A phenylalanine on a strand of the target, a nuclear transport factor 2 family protein from Pseudonocardiales, offers its ring to a 65-residue minibinder. Every structure and binding outcome here is a computed prediction, with no experimental measurement behind it.

The target's sequence is: MSDTRADADTIRALEKQRFCAMRDGDVDVLDALYTDEMCYTHSNATRDTKASLLAKIRDQELRCTDVVHEPEDHVVVIGDTAVATGRVIGTVYVNGIAFKQCNRALAVWTRQGGRWRLIAYQSTPIPPVEGGPDQDDRSRRGTP

The starting binder's sequence is: SEEALFRPARFLFWKYRTFVKSPKGKKEHAKENLEIAEKVLARVKDEEKRKILESYIREYREVLQ

In silico complex, binder last:
Amino acid sequence: MSDTRADADTIRALEKQRFCAMRDGDVDVLDALYTDEMCYTHSNATRDTKASLLAKIRDQELRCTDVVHEPEDHVVVIGDTAVATGRVIGTVYVNGIAFKQCNRALAVWTRQGGRWRLIAYQSTPIPPVEGGPDQDDRSRRGTP
Amino acid sequence: SEEALFRPARFLFWKYRTFVKSPKGKKEHAKENLEIAEKVLARVKDEEKRKILESYIREYREVLQ
């Protein structure tokens, strides 16, 4: 009998590990976390394979920093499939140039041989906020 | 690669034109993204991409006047 709450906690821990590895450029950790079939769709609709994404990180073409998970983080586990959703706020460095990101993300994990690995990732940009008063959140100070 | 920088810069301009409607919002977005467009232009040699980036910069600068 599968323990879906324990599995959901495992997925939350793996998501944290994945974000830390993306921040640190730790290609070996990411390699272990991704299936060979993994498809990574960026918020601007460009797509990478496992191999091409890892090459970008290894070559310092792509680096993520200051990733903040929002309270919206949600994990659904059904059998050997898990879907994690949440909000990602941070900075992406592309060839050393900083681009801010604020996206809703979806990550799909699959369990094979008792091991969970990421098989799909996709993000959608959250439209810029307009005309509000100083409602900018605490993101300008980095966190958490 | 030039394409890796051009694509997100074009995407920022697209978000600007698509989602930012108010004059104050346009100034805020232009202020944030003008420097990025200039940095990308400095690293792009392709003539077509350079013309496109220059048009983004011109529009951002006009909004900021």
């Amino acid at each position: 009998m599968s323990d879906t709450r324990a599995d959901a906690d495992t997925i939350r821990a793996l998501e944290k590990q994945r974000f830390c590895a993306m921040r640190d450029g730790d290609v070996d950790v990411l390699d272990a976390l991704y299936t060979d079939e993994m498809c990574y769709t960026h918020s601007n609709a460009t797509r990478d394979t496992k191999a091409s994404l890892l090459a970008k990180i290894r070559d310092q073409e792509l680096r993520c920093t200051d990733v903040v998970h929002e309270p919206e983080d949600h994990v659904v586990v059904i059998g050997d499939t898990a879907v994690a959703t949440g909000r990602v706020i941070g900075t992406v460095y592309v060839n050393g140039i900083a681009f801010k990101q604020c996206n809703r993300a979806l990550a799909v994990w699959t369990r094979q041989g008792g091991r969970w690995r990421l098989i799909a990732y996709q993000s959608t940009p959250i439209p810029p906020v307009e005309g509000g008063p100083d409602q900018d959140d605490r993101s300008r100070r980095g966190t958490p | 690669s030039e394409e890796a920088l051009f694509r997100p810069a074009r995407f920022l301009f697209w978000k600007y034109r698509t989602f930012v409607k108010s004059p104050k919002g346009k100034k805020e977005h232009a202020k944030e993204n003008l420097e990025i467009a200039e940095k990308v232009l400095a690293r792009v040699k392709d003539e077509e991409k350079r013309k496109i980036l220059e048009s983004y910069i011109r529009e951002y600068r006009e909004v900021l006047q």

That phenylalanine is the target's F99. All mutations are in the binder, and each variant is built on and compared with the current lead, the best design so far.

Binder A4, in the first helix, only grazes the target's E61, V94 and N95. Would ordering A4L give a better binder? Yes, a better one is predicted, and it becomes the current lead. Leucine packs against E61 and V94, probably filling space that alanine cannot reach. Binder H29 also gains contact with target G132, and binder R43 with target I97.

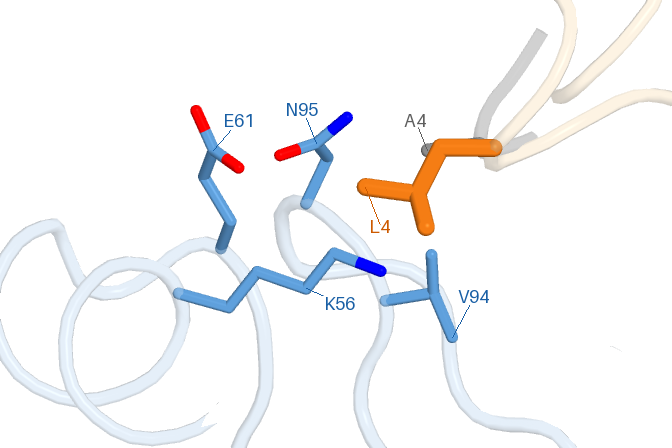
A4L is shown near target K56, E61, V94 and N95, with the old side chain gray, the new one orange and target residues blue. Dashes in these pictures mark polar contacts in a single prediction; some don't hold up in repeat predictions, and the text doesn't count them.

Binder F11, in the same helix, lies against target S43, N44 and P125. Is F11H expected to strengthen, weaken or preserve binding? It roughly preserves it, by this estimate, so the lead stands. Histidine keeps N44 and hydrogen-bonds to the S43 backbone but gives up P125, perhaps an even trade.

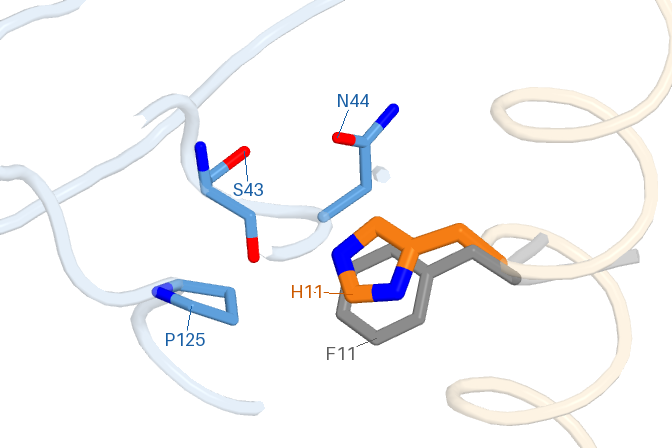
F11H is shown with target S43, N44 and P125.

Binder L5, also in the first helix, rests on target V94, N95 and I97. Would skipping L5M mean missing a better binder? No, predicted binding declines. Methionine holds only N95, and binder R43 loses I97. A flexible, unbranched chain seems to fit this hydrophobic patch less well than leucine.

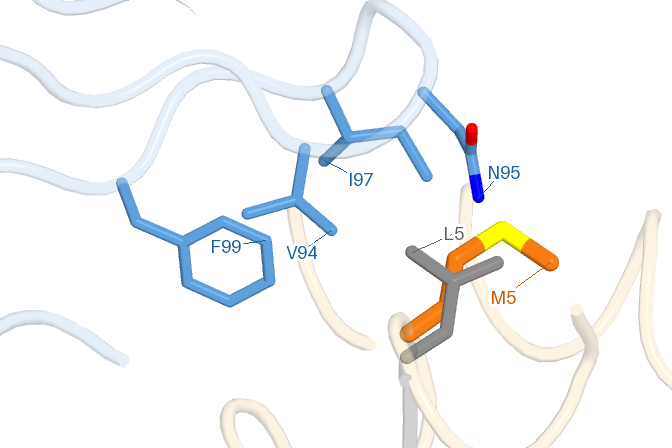
L5M is shown with target V94, N95, I97 and F99.

What effect does L5V have, at the same position over target V94, N95 and I97? An unfavourable one: modelled binding suffers. Valine keeps V94 and I97 but loses N95. Binder R7 and L12 gain contacts, while binder E32 loses its salt bridge to target K100. The shorter side chain may shift how the binder sits.

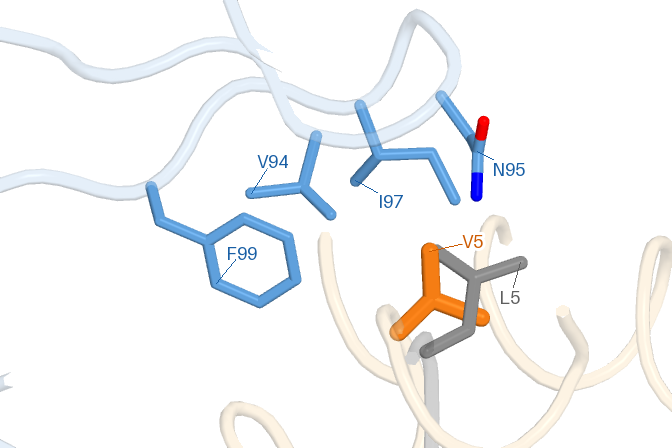
L5V is shown with target V94, N95, I97 and F99.

Binder I36, in the second helix, leans on target F99. Would I36L be an improvement? No, it is predicted to be far worse, and no reliable bound arrangement emerges. Both residues are hydrophobic and equal in size, so isoleucine's branching near the backbone may matter, either against F99 or within the binder.

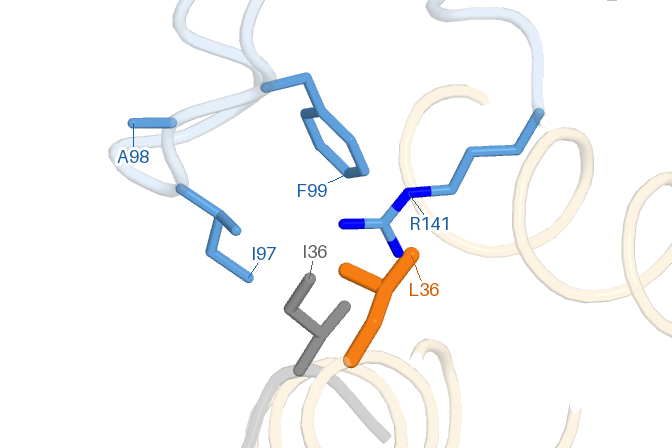
I36L is shown with target I97, A98, F99 and R141.

Binder V20, in the loop between the helices, sits against target P128. What is the best estimate for V20E? It weakens predicted binding. Glutamate hardly reaches P128, and binder S22 loses a hydrogen bond to target E130. A negative charge is plausibly a poor match for a proline ring with another glutamate nearby.

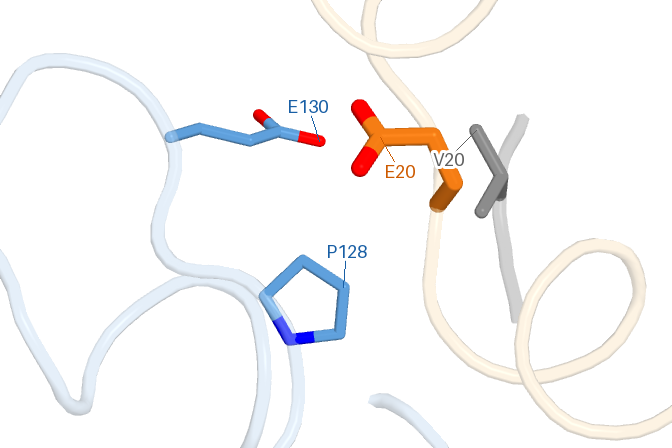
V20E is shown with target P128 and E130.

Binder K15, in the first helix, just brushes target P125 and P128. Would leaving out K15P pass up a better binder? No, computed binding falls sharply, with no dependable placement on the target. Proline lacks the backbone hydrogen a helix needs, so the likely damage is to the binder's fold.

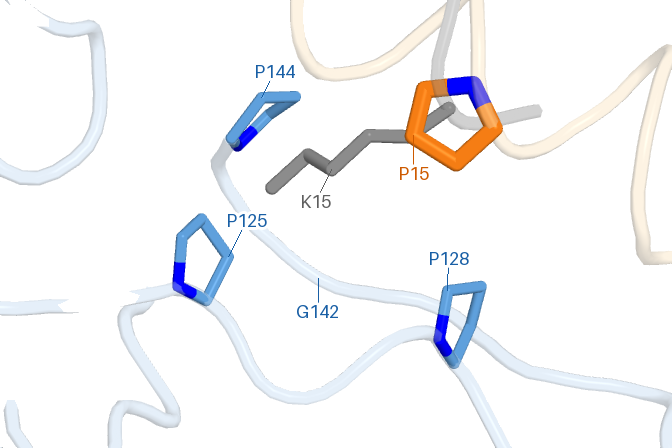
K15P is shown with target P125, P128, G142 and P144.

How does F11I, replacing the ring against target S43, N44 and P125, affect binding? Very unfavourably, in the prediction: the complex cannot be modelled with confidence. Since histidine is tolerated here, the spot may call for a flat ring more than for hydrophobicity.

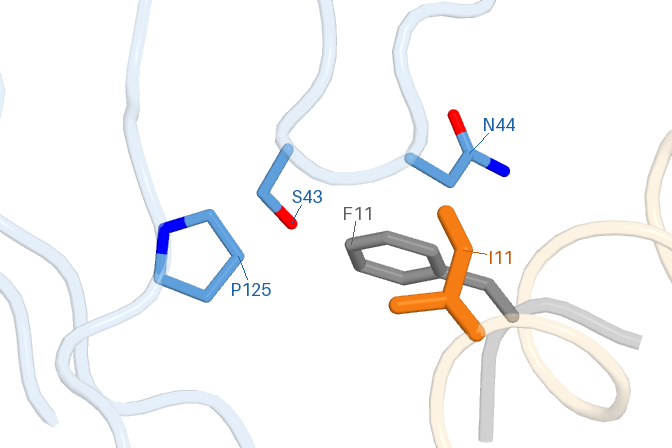
F11I is shown with target S43, N44 and P125.

Binder H29, in the second helix, touches target P128 and G132 and hydrogen-bonds to the V129 backbone. Would ordering H29Y give a better binder? No, a worse one is expected. Tyrosine makes no lasting target contact, although binder L12 gains contact with target F99. The larger ring probably cannot reproduce histidine's hydrogen bond.

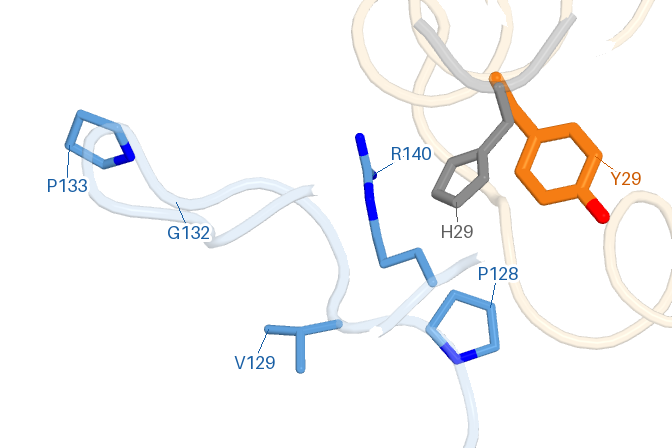
H29Y is shown with target P128, V129, G132, P133 and R140.

Does K15R strengthen, weaken or preserve binding, given lysine's light touch on target P125 and P128? It weakens it, by this estimate. Yet arginine packs on P125 and hydrogen-bonds to the target's I126 backbone, and binder V20 gains a backbone hydrogen bond to target E130. Binder H29 loses target G132, but that also happens harmlessly with F11H, so the contacts do not explain the decline.

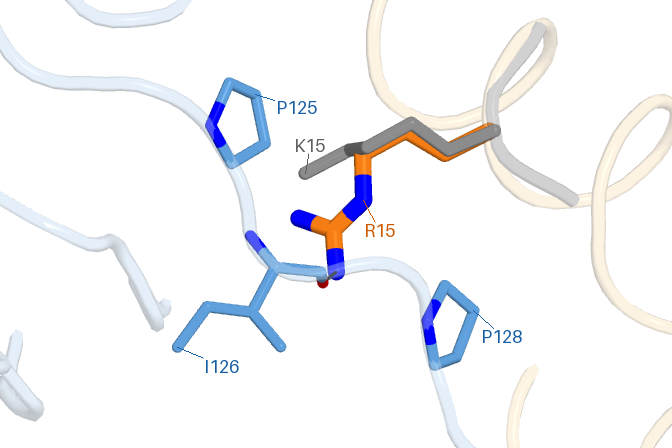
K15R is shown with target P125, I126 and P128.

Binder R43, in the second helix, hydrogen-bonds to the target's N95 backbone and lies along its I97. Does R43P belong on a panel of improved binders? No, predicted binding drops steeply, and no convincing complex forms. Proline lacks arginine's reach and hydrogen-bond donors, and may also distort the helix.

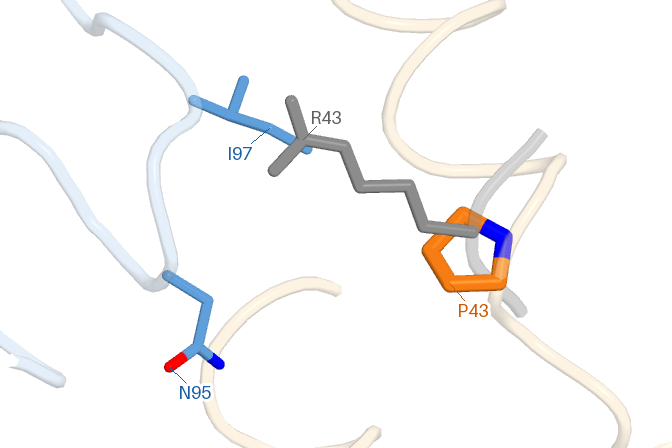
R43P is shown with target N95 and I97.

What is the effect of R43D on the same link to target N95 and I97? It is strongly unfavourable in the model, again without a trustworthy bound position. Aspartate is short, negative and unable to donate to a backbone carbonyl. Together, the two variants suggest that arginine's length and donor groups matter.

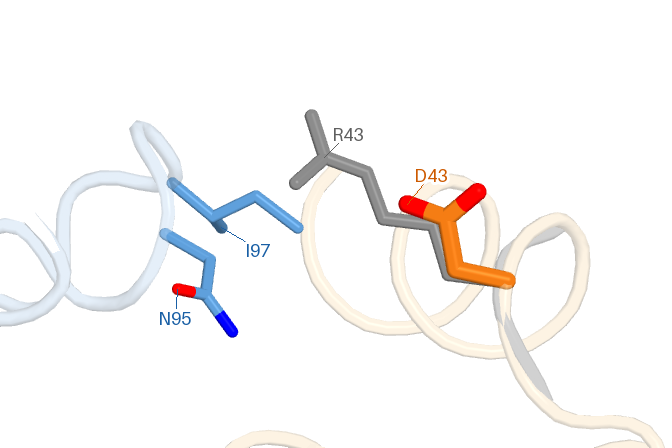
R43D, laid onto the earlier design's pose, is shown with target N95 and I97.

Binder P8, in the first helix, contacts target F99. Would P8Y make a better binder? Yes, a far better one is predicted, and it joins A4L in the current lead. Tyrosine packs against target H42, N44, V92, V94 and F99 and hydrogen-bonds to H42. Binder L4 now reaches target H42 and T46, and binder L5 reaches F99. The ring probably fills a largely hydrophobic hollow while its hydroxyl finds a polar partner, and removing proline may also steady the helix.

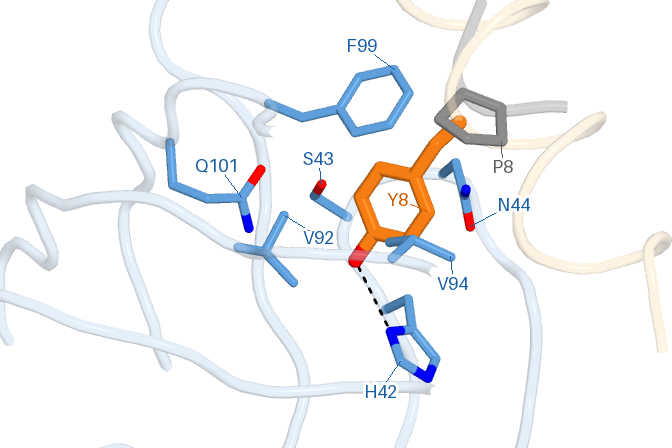
P8Y is shown with target H42, S43, N44, V92, V94, F99 and Q101.

Binder K27, in the second helix, has no persistent contact with the target. Which way does K27Q move binding? By this estimate, it stays about the same, and the mutation is not kept. Glutamine makes no lasting contact either, so this charge seems to contribute little.

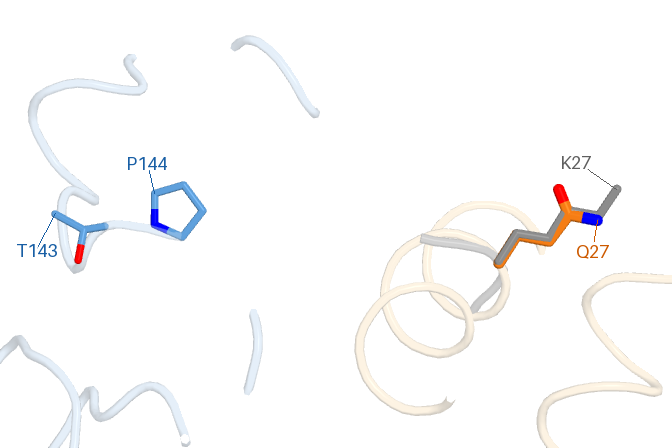
K27Q is shown with target T143 and P144.

Binder F11 still lies against target S43, N44 and P125, now a helical turn from binder Y8. Would skipping F11H in this setting mean missing a better binder? Yes, it is predicted to bind better and becomes the current lead. Histidine hydrogen-bonds to the S43 backbone and packs on both S43 and N44, while Y8 stops packing on target H42 but keeps its hydrogen bond. The smaller, polar ring may suit this spot better with tyrosine alongside, a reminder that a mutation's effect can depend on its neighbours.

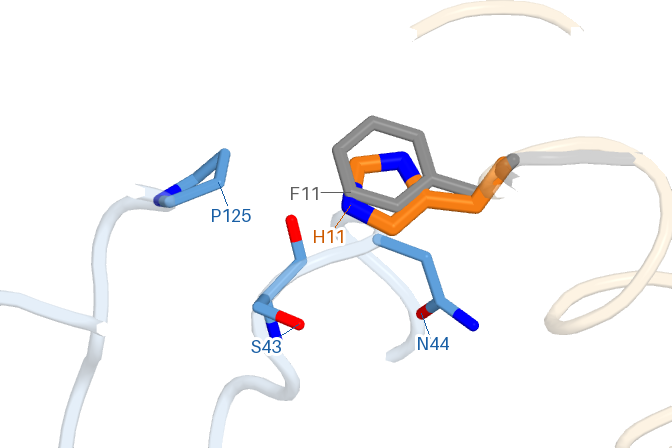
F11H, in the design carrying P8Y, is shown with target S43, N44 and P125.

Binder F19, in the first helix, covers target P127 and P128. What effect does F19L have? An unfavourable one: computed binding suffers, and the lead stands. Leucine touches the same prolines, so the contacts alone do not explain the loss, though aromatic faces often stack well on proline rings.

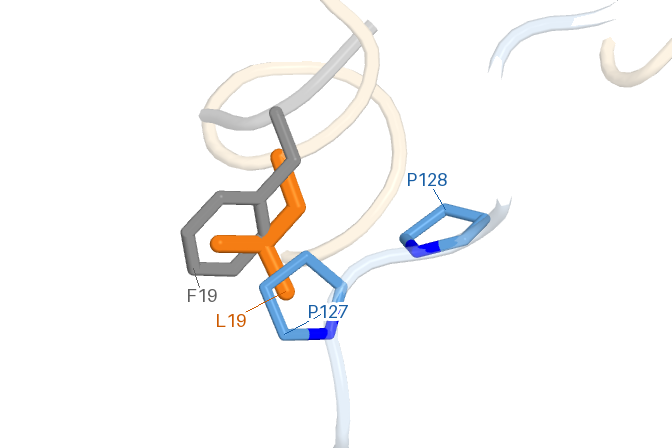
F19L is shown with target P127 and P128.

The best design overall carries A4L, P8Y and F11H. It is predicted to bind far better than the start, with a confidently modelled interface.

Its sequence is: SEELLFRYARHLFWKYRTFVKSPKGKKEHAKENLEIAEKVLARVKDEEKRKILESYIREYREVLQ

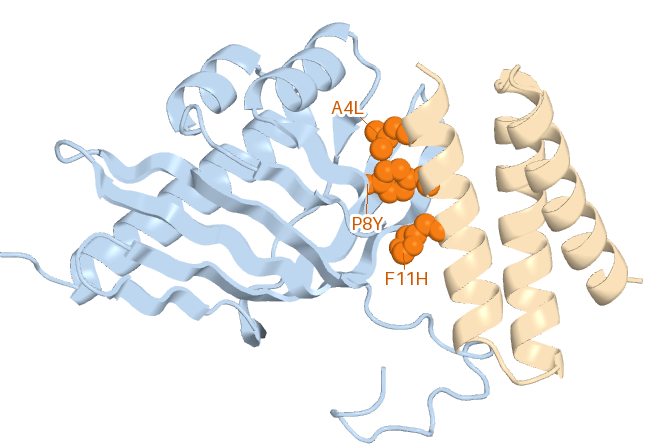
The whole final complex is shown with the target pale blue, the binder pale orange and the side chains that differ from the start as orange spheres.

The predictions favour a binder that covers the target's hydrophobic V92, V94, I97 and F99, using leucines at binder positions 4 and 5, isoleucine at 36 and, for the largest gain, a tyrosine at 8 that also hydrogen-bonds to target H42. Around that patch, they favour hydrogen bonds to the target's backbone: binder H11 to S43 once Y8 is present, binder H29 to V129, and binder R43 to N95. The target's P127 and P128 appear to prefer an aromatic ring at binder 19 and valine over glutamate at 20. The final model also retains binder E32's salt bridge to target K100, and backbone hydrogen bonds from binder K21 and S22 to target E130.

The same predictions argue against proline at binder 15 or 43, aspartate at 43, isoleucine at 11 and tyrosine at 29. Even conservative swaps at 5, 15, 19 and 36 lower predicted binding, so similar chemistry is no guarantee of a similar fit.